A binder for this site on the DUF2383 domain-containing protein from Diaphorobacter has a mixed surface to deal with. The target's helices expose leucine, isoleucine and methionine right beside histidines and charged side chains. The problem is to cover the greasy parts without stranding polar groups away from water and without a partner. All the structures and binding outcomes described here are computed, and none has been measured.

The target sequence is: MFPEKIAKSHLVKLHRMLEDIARASKDLEALRVAYQRIADQCEHEPHGVAGTAVASAVLGQPQASRCAEIVVAHSALKLDIDAALMRGTDGKRVCALLERLDALEDERDALDAELRSTEQSLVMRRPFVVEDPP

The starting design, a helical minibinder of 74 residues, is: PSIEEIVERIMSTSDRLEESESDEEKTRLIMELINLLEQLQRALAGSDMSAEEKANILRSVADKIKKAVEVAEQ

Predicted starting complex, target first:
């Protein structure tokens, strides 16, 4: 093996590794920002309209569409519960609404776990290319 | 070796690559950086650090290596 040919092959491999790391870092940052905006929306803007637009714009993925749907459903259900309580609605109906809210929060938590798992997988993106370039 | 030790070796090796004038030495240092990056990824995969901390470490070392390689290629 000649030093010059080895150096070029390894340099190309190193550049590919660096490019893969840069892409993983960018994707991870985008996911972290999207998660933070969804979490903020659930805590600070119960109406959900602005959060839906932000989630859709940042994620651009099936997970973003599902996140947006959960935020909207969660906000609408909280409003329904508040209205039912103000009307003095039957306790069985209020409990049913609360169970639906709990189910949505469980789905949000499952999606958060999925996003965090995706985040960790992005750090360990596909192994660096081991084959020689052309 | 700990993640901190691997990062320190990456930083030191990158500095040596920037200062190197020999193609043979540059080749050895590039091969060592590839090996250290693979070690770092394996160590991060086994670590209980948050994914954010892991990504910050990888970005920091990648930026350092990229700069050293750009200098060495001139």

The binder meets the target with its second and third helices. A script chooses the replacements and applies them to the running best, and they carry forward only when the variant comes out ahead in the prediction.

Trial 1 makes the replacement A62P in helix 3, where the alanine rests against the target's I21. The variant comes out behind in the prediction, and its position on the target is uncertain. Proline lacks the backbone NH that a helix uses for hydrogen bonding, so it may distort this stretch of the binding face.

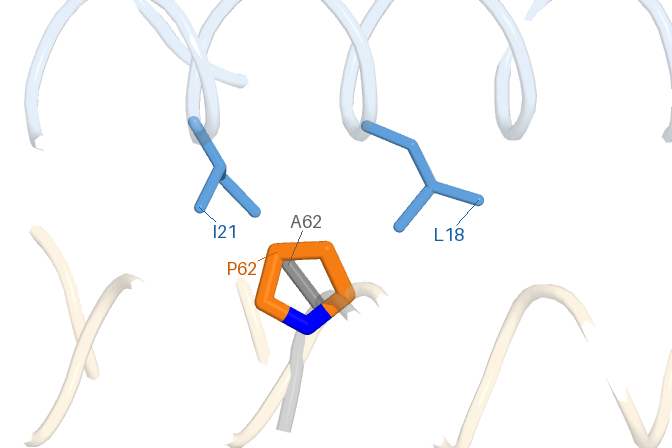
A62P near target L18 and I21, with the old side chain in gray, the new one in orange and target residues in blue. Each close-up shows one of several predicted models, with close polar atoms joined by dashes; some don't hold up in repeat predictions, and the text doesn't count them.

Trial 2 pairs I30K with L37M in helix 2. The binder's I30 lies against target H10, L11 and L14, and its L37 against target M17. This variant is predicted to bind far more weakly, with no reliable placement. Putting a lysine's charge among leucines is a plausible cost, although the methionine could also contribute.

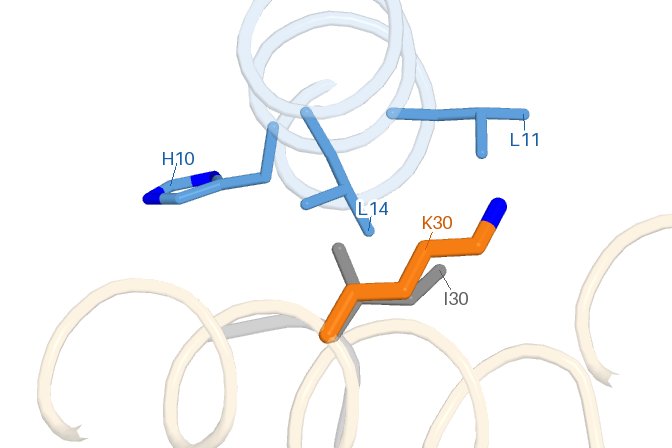
I30K beside target H10, L11 and L14, with the variant laid onto the earlier design's pose.

Trial 3 tries T27N in helix 2, where the threonine touches the target's I6 and A7. It comes out ahead in the prediction and becomes the running best. The asparagine still touches I6 and forms hydrogen bonds to the backbone of target K5 and A7, which suggests that its amide anchors this end of the interface. Elsewhere, binder K54 and the backbone of M49 gain hydrogen bonds to target Q120, and binder A55 meets target V123, while binder L33 leaves target L14.

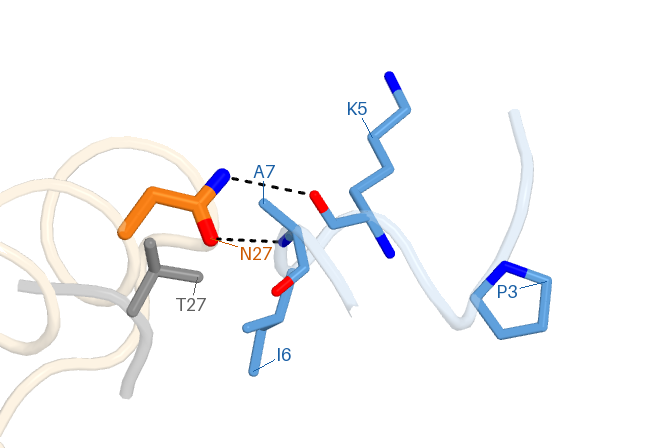
T27N with target P3, K5, I6 and A7.

Trial 4 combines N27R with E52L. The binder's N27 holds those backbone hydrogen bonds, while E52 in helix 3 only grazes target L28. The pair falls far behind in the prediction, and no dependable complex emerges. Arginine is probably too long to reproduce the asparagine's close fit, but its effect cannot be separated from that of the leucine.

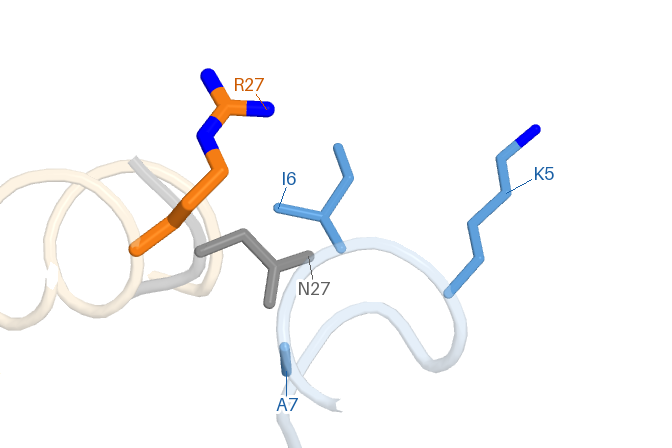
N27R with target K5, I6 and A7.

Trial 5 brings Q39F to helix 2 and I65V to helix 3. The glutamine has no consistent target partner, whereas the isoleucine nestles against target L14 and L18. Predicted binding is much weaker, and the arrangement of the chains is unclear. Valine, one carbon smaller, may leave a gap at the leucines, and an exposed phenylalanine could be a separate liability.

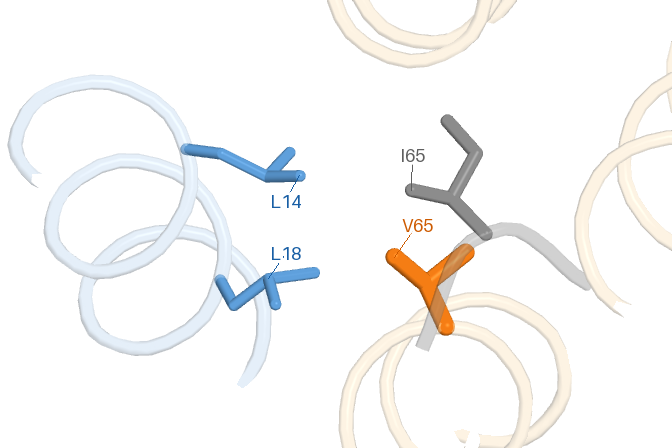
I65V with target L14 and L18.

Trial 6 makes K26I in helix 2 and V69Q in helix 3. The lysine leans on target I6, and the valine brushes target L11, L14 and H15. The variant is predicted to bind more weakly. The new isoleucine makes no lasting contact, and the glutamine only skims target L11, L14 and L18. Binder E73 also loses target L11 and H15, and binder A51 loses target L28, so the likely cost is contact given up with little in return.

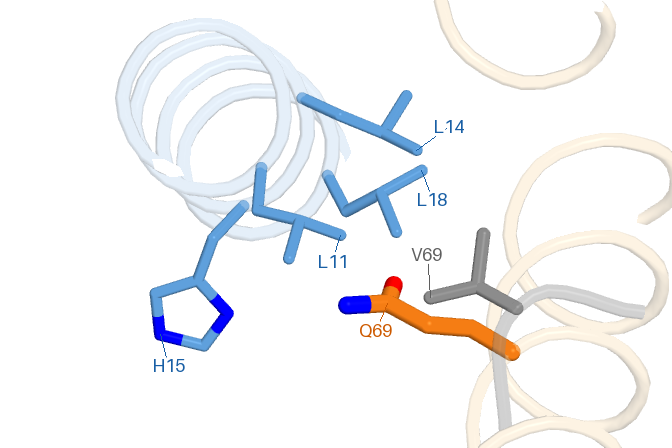
V69Q with target L11, L14, H15 and L18.

Trial 7 puts Q39M and A45Y into helix 2. The binder's Q39 has no regular contact with the target, and its A45 just reaches target M124. In the prediction the variant lands far behind, without a trustworthy binding geometry. Tyrosine may be too bulky for the alanine's spot, though a greasier side chain at position 39 could matter too.

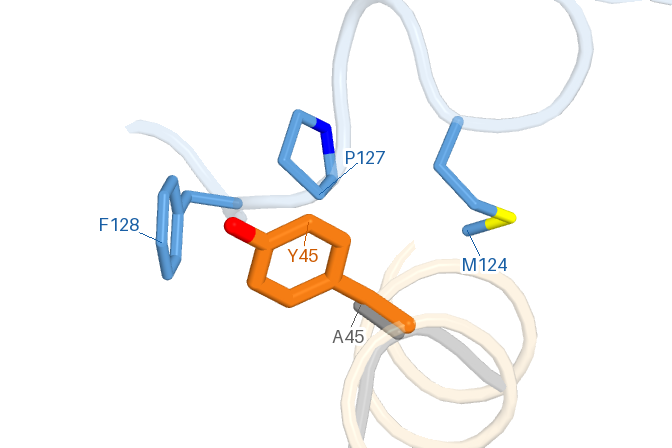
A45Y near target M124, P127 and F128, with the variant laid onto the earlier design's pose.

Trial 8 introduces two leucines, K26L and E73L. The lysine touches target I6, while the glutamate, at the end of helix 3, touches target L11 and hydrogen-bonds to H15. Binding is predicted to be far weaker, and the new contacts cannot be read with confidence. Leucine's side chain cannot make that hydrogen bond, which may be part of the cost, along with the loss of the lysine.

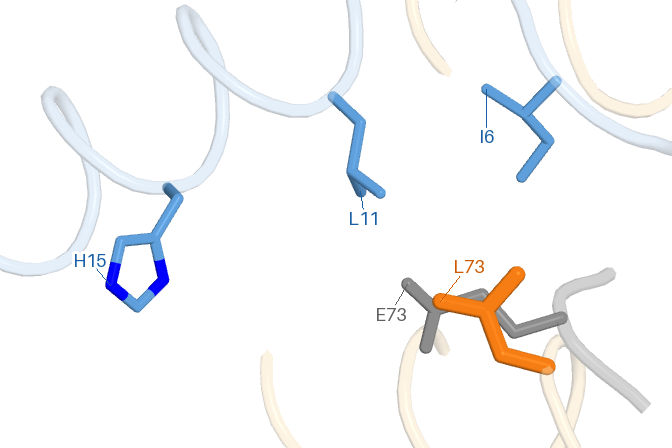
E73L with target I6, L11 and H15.

Trial 9 tests E38S alone, at a helix 2 glutamate that forms a salt bridge with the target's K13. The variant comes out far behind in the prediction. Serine makes only a glancing contact with target M17, and the binder also loses the links from its M49 to target Q120 and from its A51 to target L28. The likely reason is that a short, neutral side chain cannot supply the charge pairing with K13.

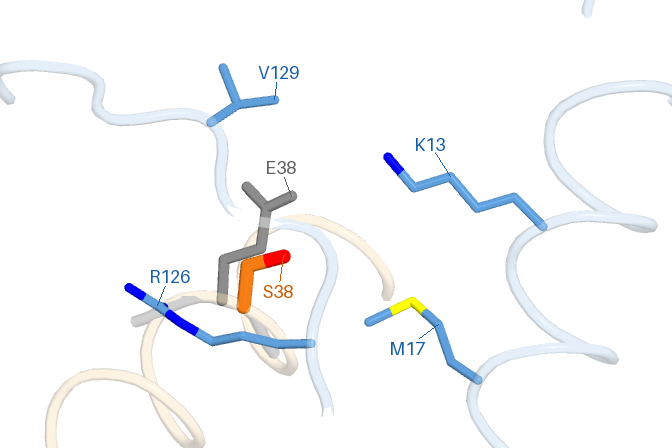
E38S with target K13, M17, R126 and V129.

Trial 10 makes I30P and Q41I, both in helix 2. The binder's I30 sits against target H10, L11 and L14, while its Q41 lightly touches target M124 and P127. The variant is predicted to bind more tightly, so both replacements join N27 in the running best.

The binder shifts on the target. Its P30 keeps only target L11, but I41 now lies against target S75, A76 and L79. Binder L33, L37 and E38 pick up target L14, I21 and L79 respectively, while binder L44, M49 and A51 let go of target M124, Q120 and L28. A nonpolar side chain at 41 plausibly favors this new seating, and proline may be tolerable because it sits fairly early in its helix. Neither replacement is tested alone, so the gain belongs to the pair.

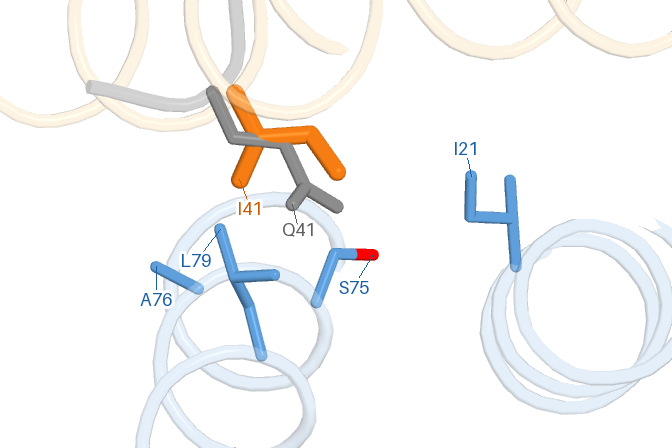
Q41I with target I21, S75, A76 and L79, with the old binder laid onto the new pose.

Trial 11 couples E38F with A62S. The glutamate now touches target L79 as well as pairing with K13, and the alanine still meets target I21. The prediction puts this variant far behind and leaves its placement unresolved. Phenylalanine, like serine before it, removes the charge at 38, and a hydroxyl at 62 may be a poor neighbor for the target's isoleucine.

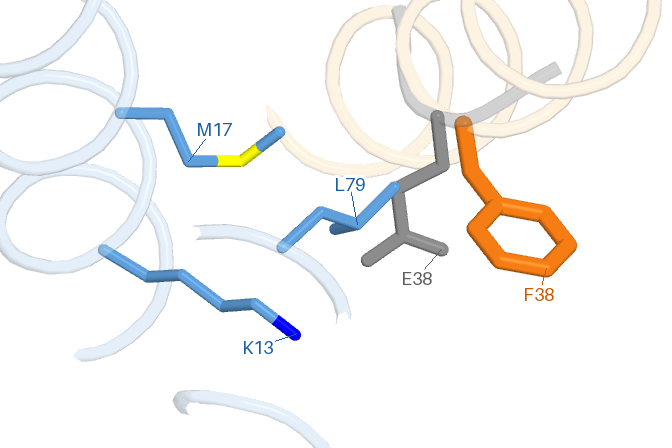
E38F near target K13, M17 and L79, with the variant laid onto the earlier design's pose.

Trial 12 changes helix 2 with L37V and R42Y. The leucine spans target M17 and I21, and the arginine lies along target L79 while forming a salt bridge with D80. Much weaker binding is predicted, with no clear bound structure. Valine has less reach than leucine and tyrosine has no positive charge, so either could undermine the fit.

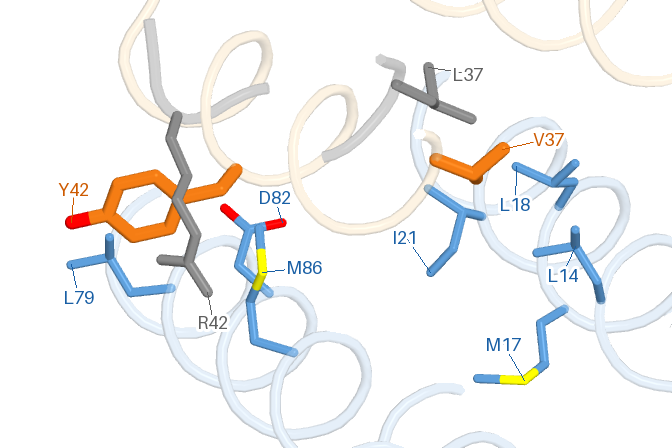
L37V and R42Y with target residues including M17, I21 and L79.

Trial 13 turns to helix 3 with A51E and R59L. The alanine is tucked against target A68 and E69, and the arginine makes a salt bridge with target E29. This variant trails far behind in the prediction and cannot be placed reliably. Both replacements look electrostatically costly, since one brings a negative charge up to a target glutamate and the other takes a positive partner away from another.

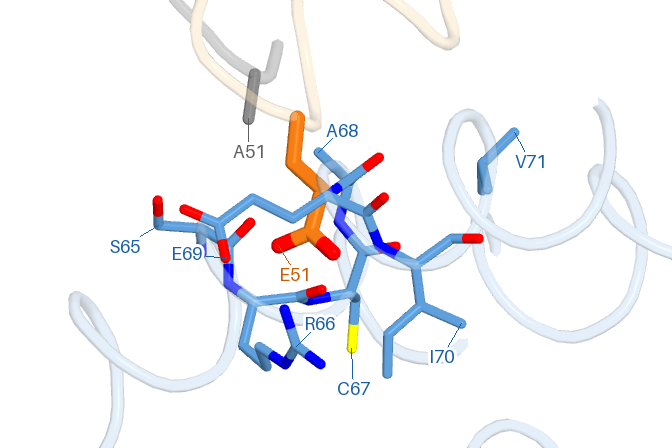
A51E beside target residues S65 through V71, with the variant laid onto the earlier design's pose.

Trial 14 makes R42K and E73D. The binder's R42 engages target L79 and D80, and its E73 touches and hydrogen-bonds to target H15. Although both charges are preserved, the variant is predicted to bind far more weakly. The lysine keeps L79 but loses the salt bridge, and the aspartate finds no stable partner. Each new side chain is shorter, which suggests that reach and geometry matter as well as charge.

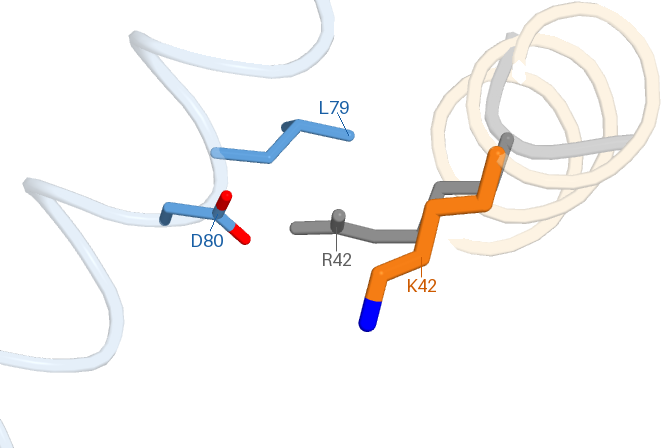
R42K with target L79 and D80.

Trial 15 tries M31I in helix 2, where the methionine rests on the target's H10. It comes out far behind in the prediction. Isoleucine touches H10 too, so the contacts do not explain the result.

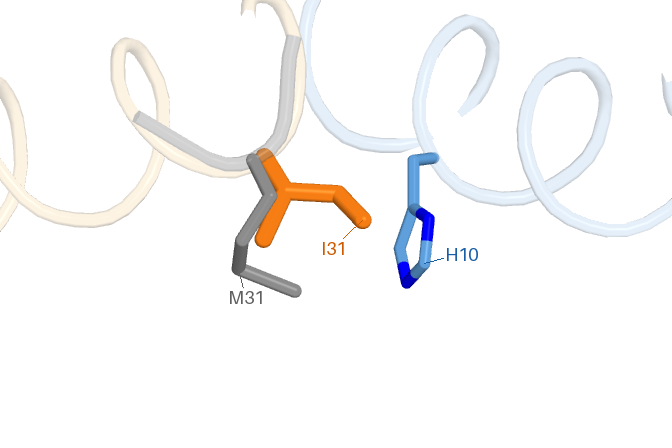
M31I with target H10.

Trial 16 combines I34T with E73Q. The isoleucine, in helix 2, is surrounded by target H10, K13, L14 and M17, and the glutamate hydrogen-bonds to target H15. The variant comes out ahead in the prediction, and both replacements are kept. Threonine forms a hydrogen bond to the backbone of H10 and still touches K13, while the glutamine only brushes target L11 and H15. Binder E38 gains target M17, and binder L33 and V69 lose target L14 and H15 respectively. The new hydrogen bond may outweigh the lost contacts, though the two replacements are not tested separately.

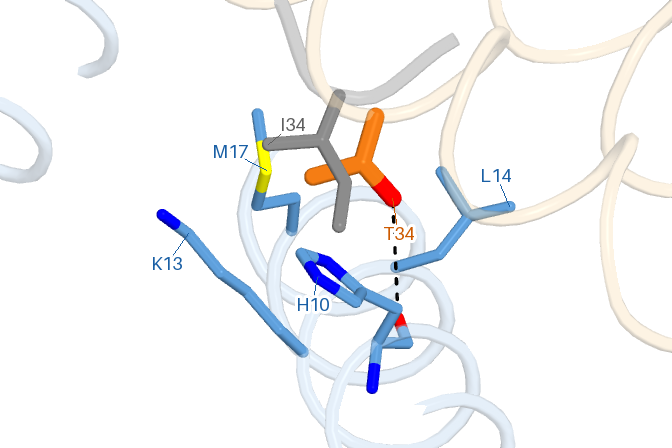
I34T with target H10, K13, L14 and M17.

That variant is the best design overall. It carries T27N, I30P, I34T, Q41I and E73Q, has a confidently modelled interface, and is predicted to bind far more tightly than the starting design.

Its sequence is: PSIEEIVERIMSTSDRLEESESDEEKNRLPMELTNLLEQLIRALAGSDMSAEEKANILRSVADKIKKAVEVAQQ

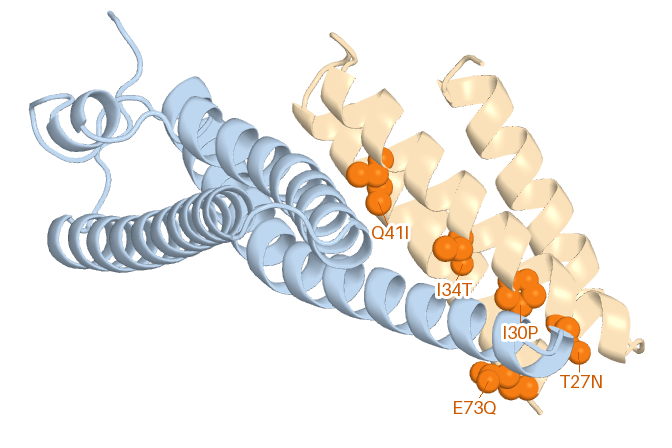
The whole final complex, with the target in pale blue, the binder in pale orange and the side chains that differ from the start as orange spheres.

What the predictions favor against this target is a nonpolar core with well-placed polar partners around it. On the binder, P30, L37, L58, A62 and I65 cover the target's strip of L11, L14, M17, L18 and I21, and binder I41 extends the cover to target A76 and L79. Small side chains at binder positions 51 and 55 sit close against target A68, and methionine is preferred to isoleucine at 31. Short polar residues suit positions 27 and 34, where they can reach the target's backbone, although in the final model only T34 makes such a hydrogen bond and N27 simply rests on target A7.

The favored design also matches the target's charges, with binder E38 facing target K13, binder R42 facing target D80 and binder R59 facing target E29. Only the first of these is tested alone. The predictions argue against removing or shortening these partners, and against proline at binder position 62. More tentatively, since the evidence comes from paired replacements, they disfavor charge at 30 or 51, a long side chain at 27, and smaller side chains at 37 and 65.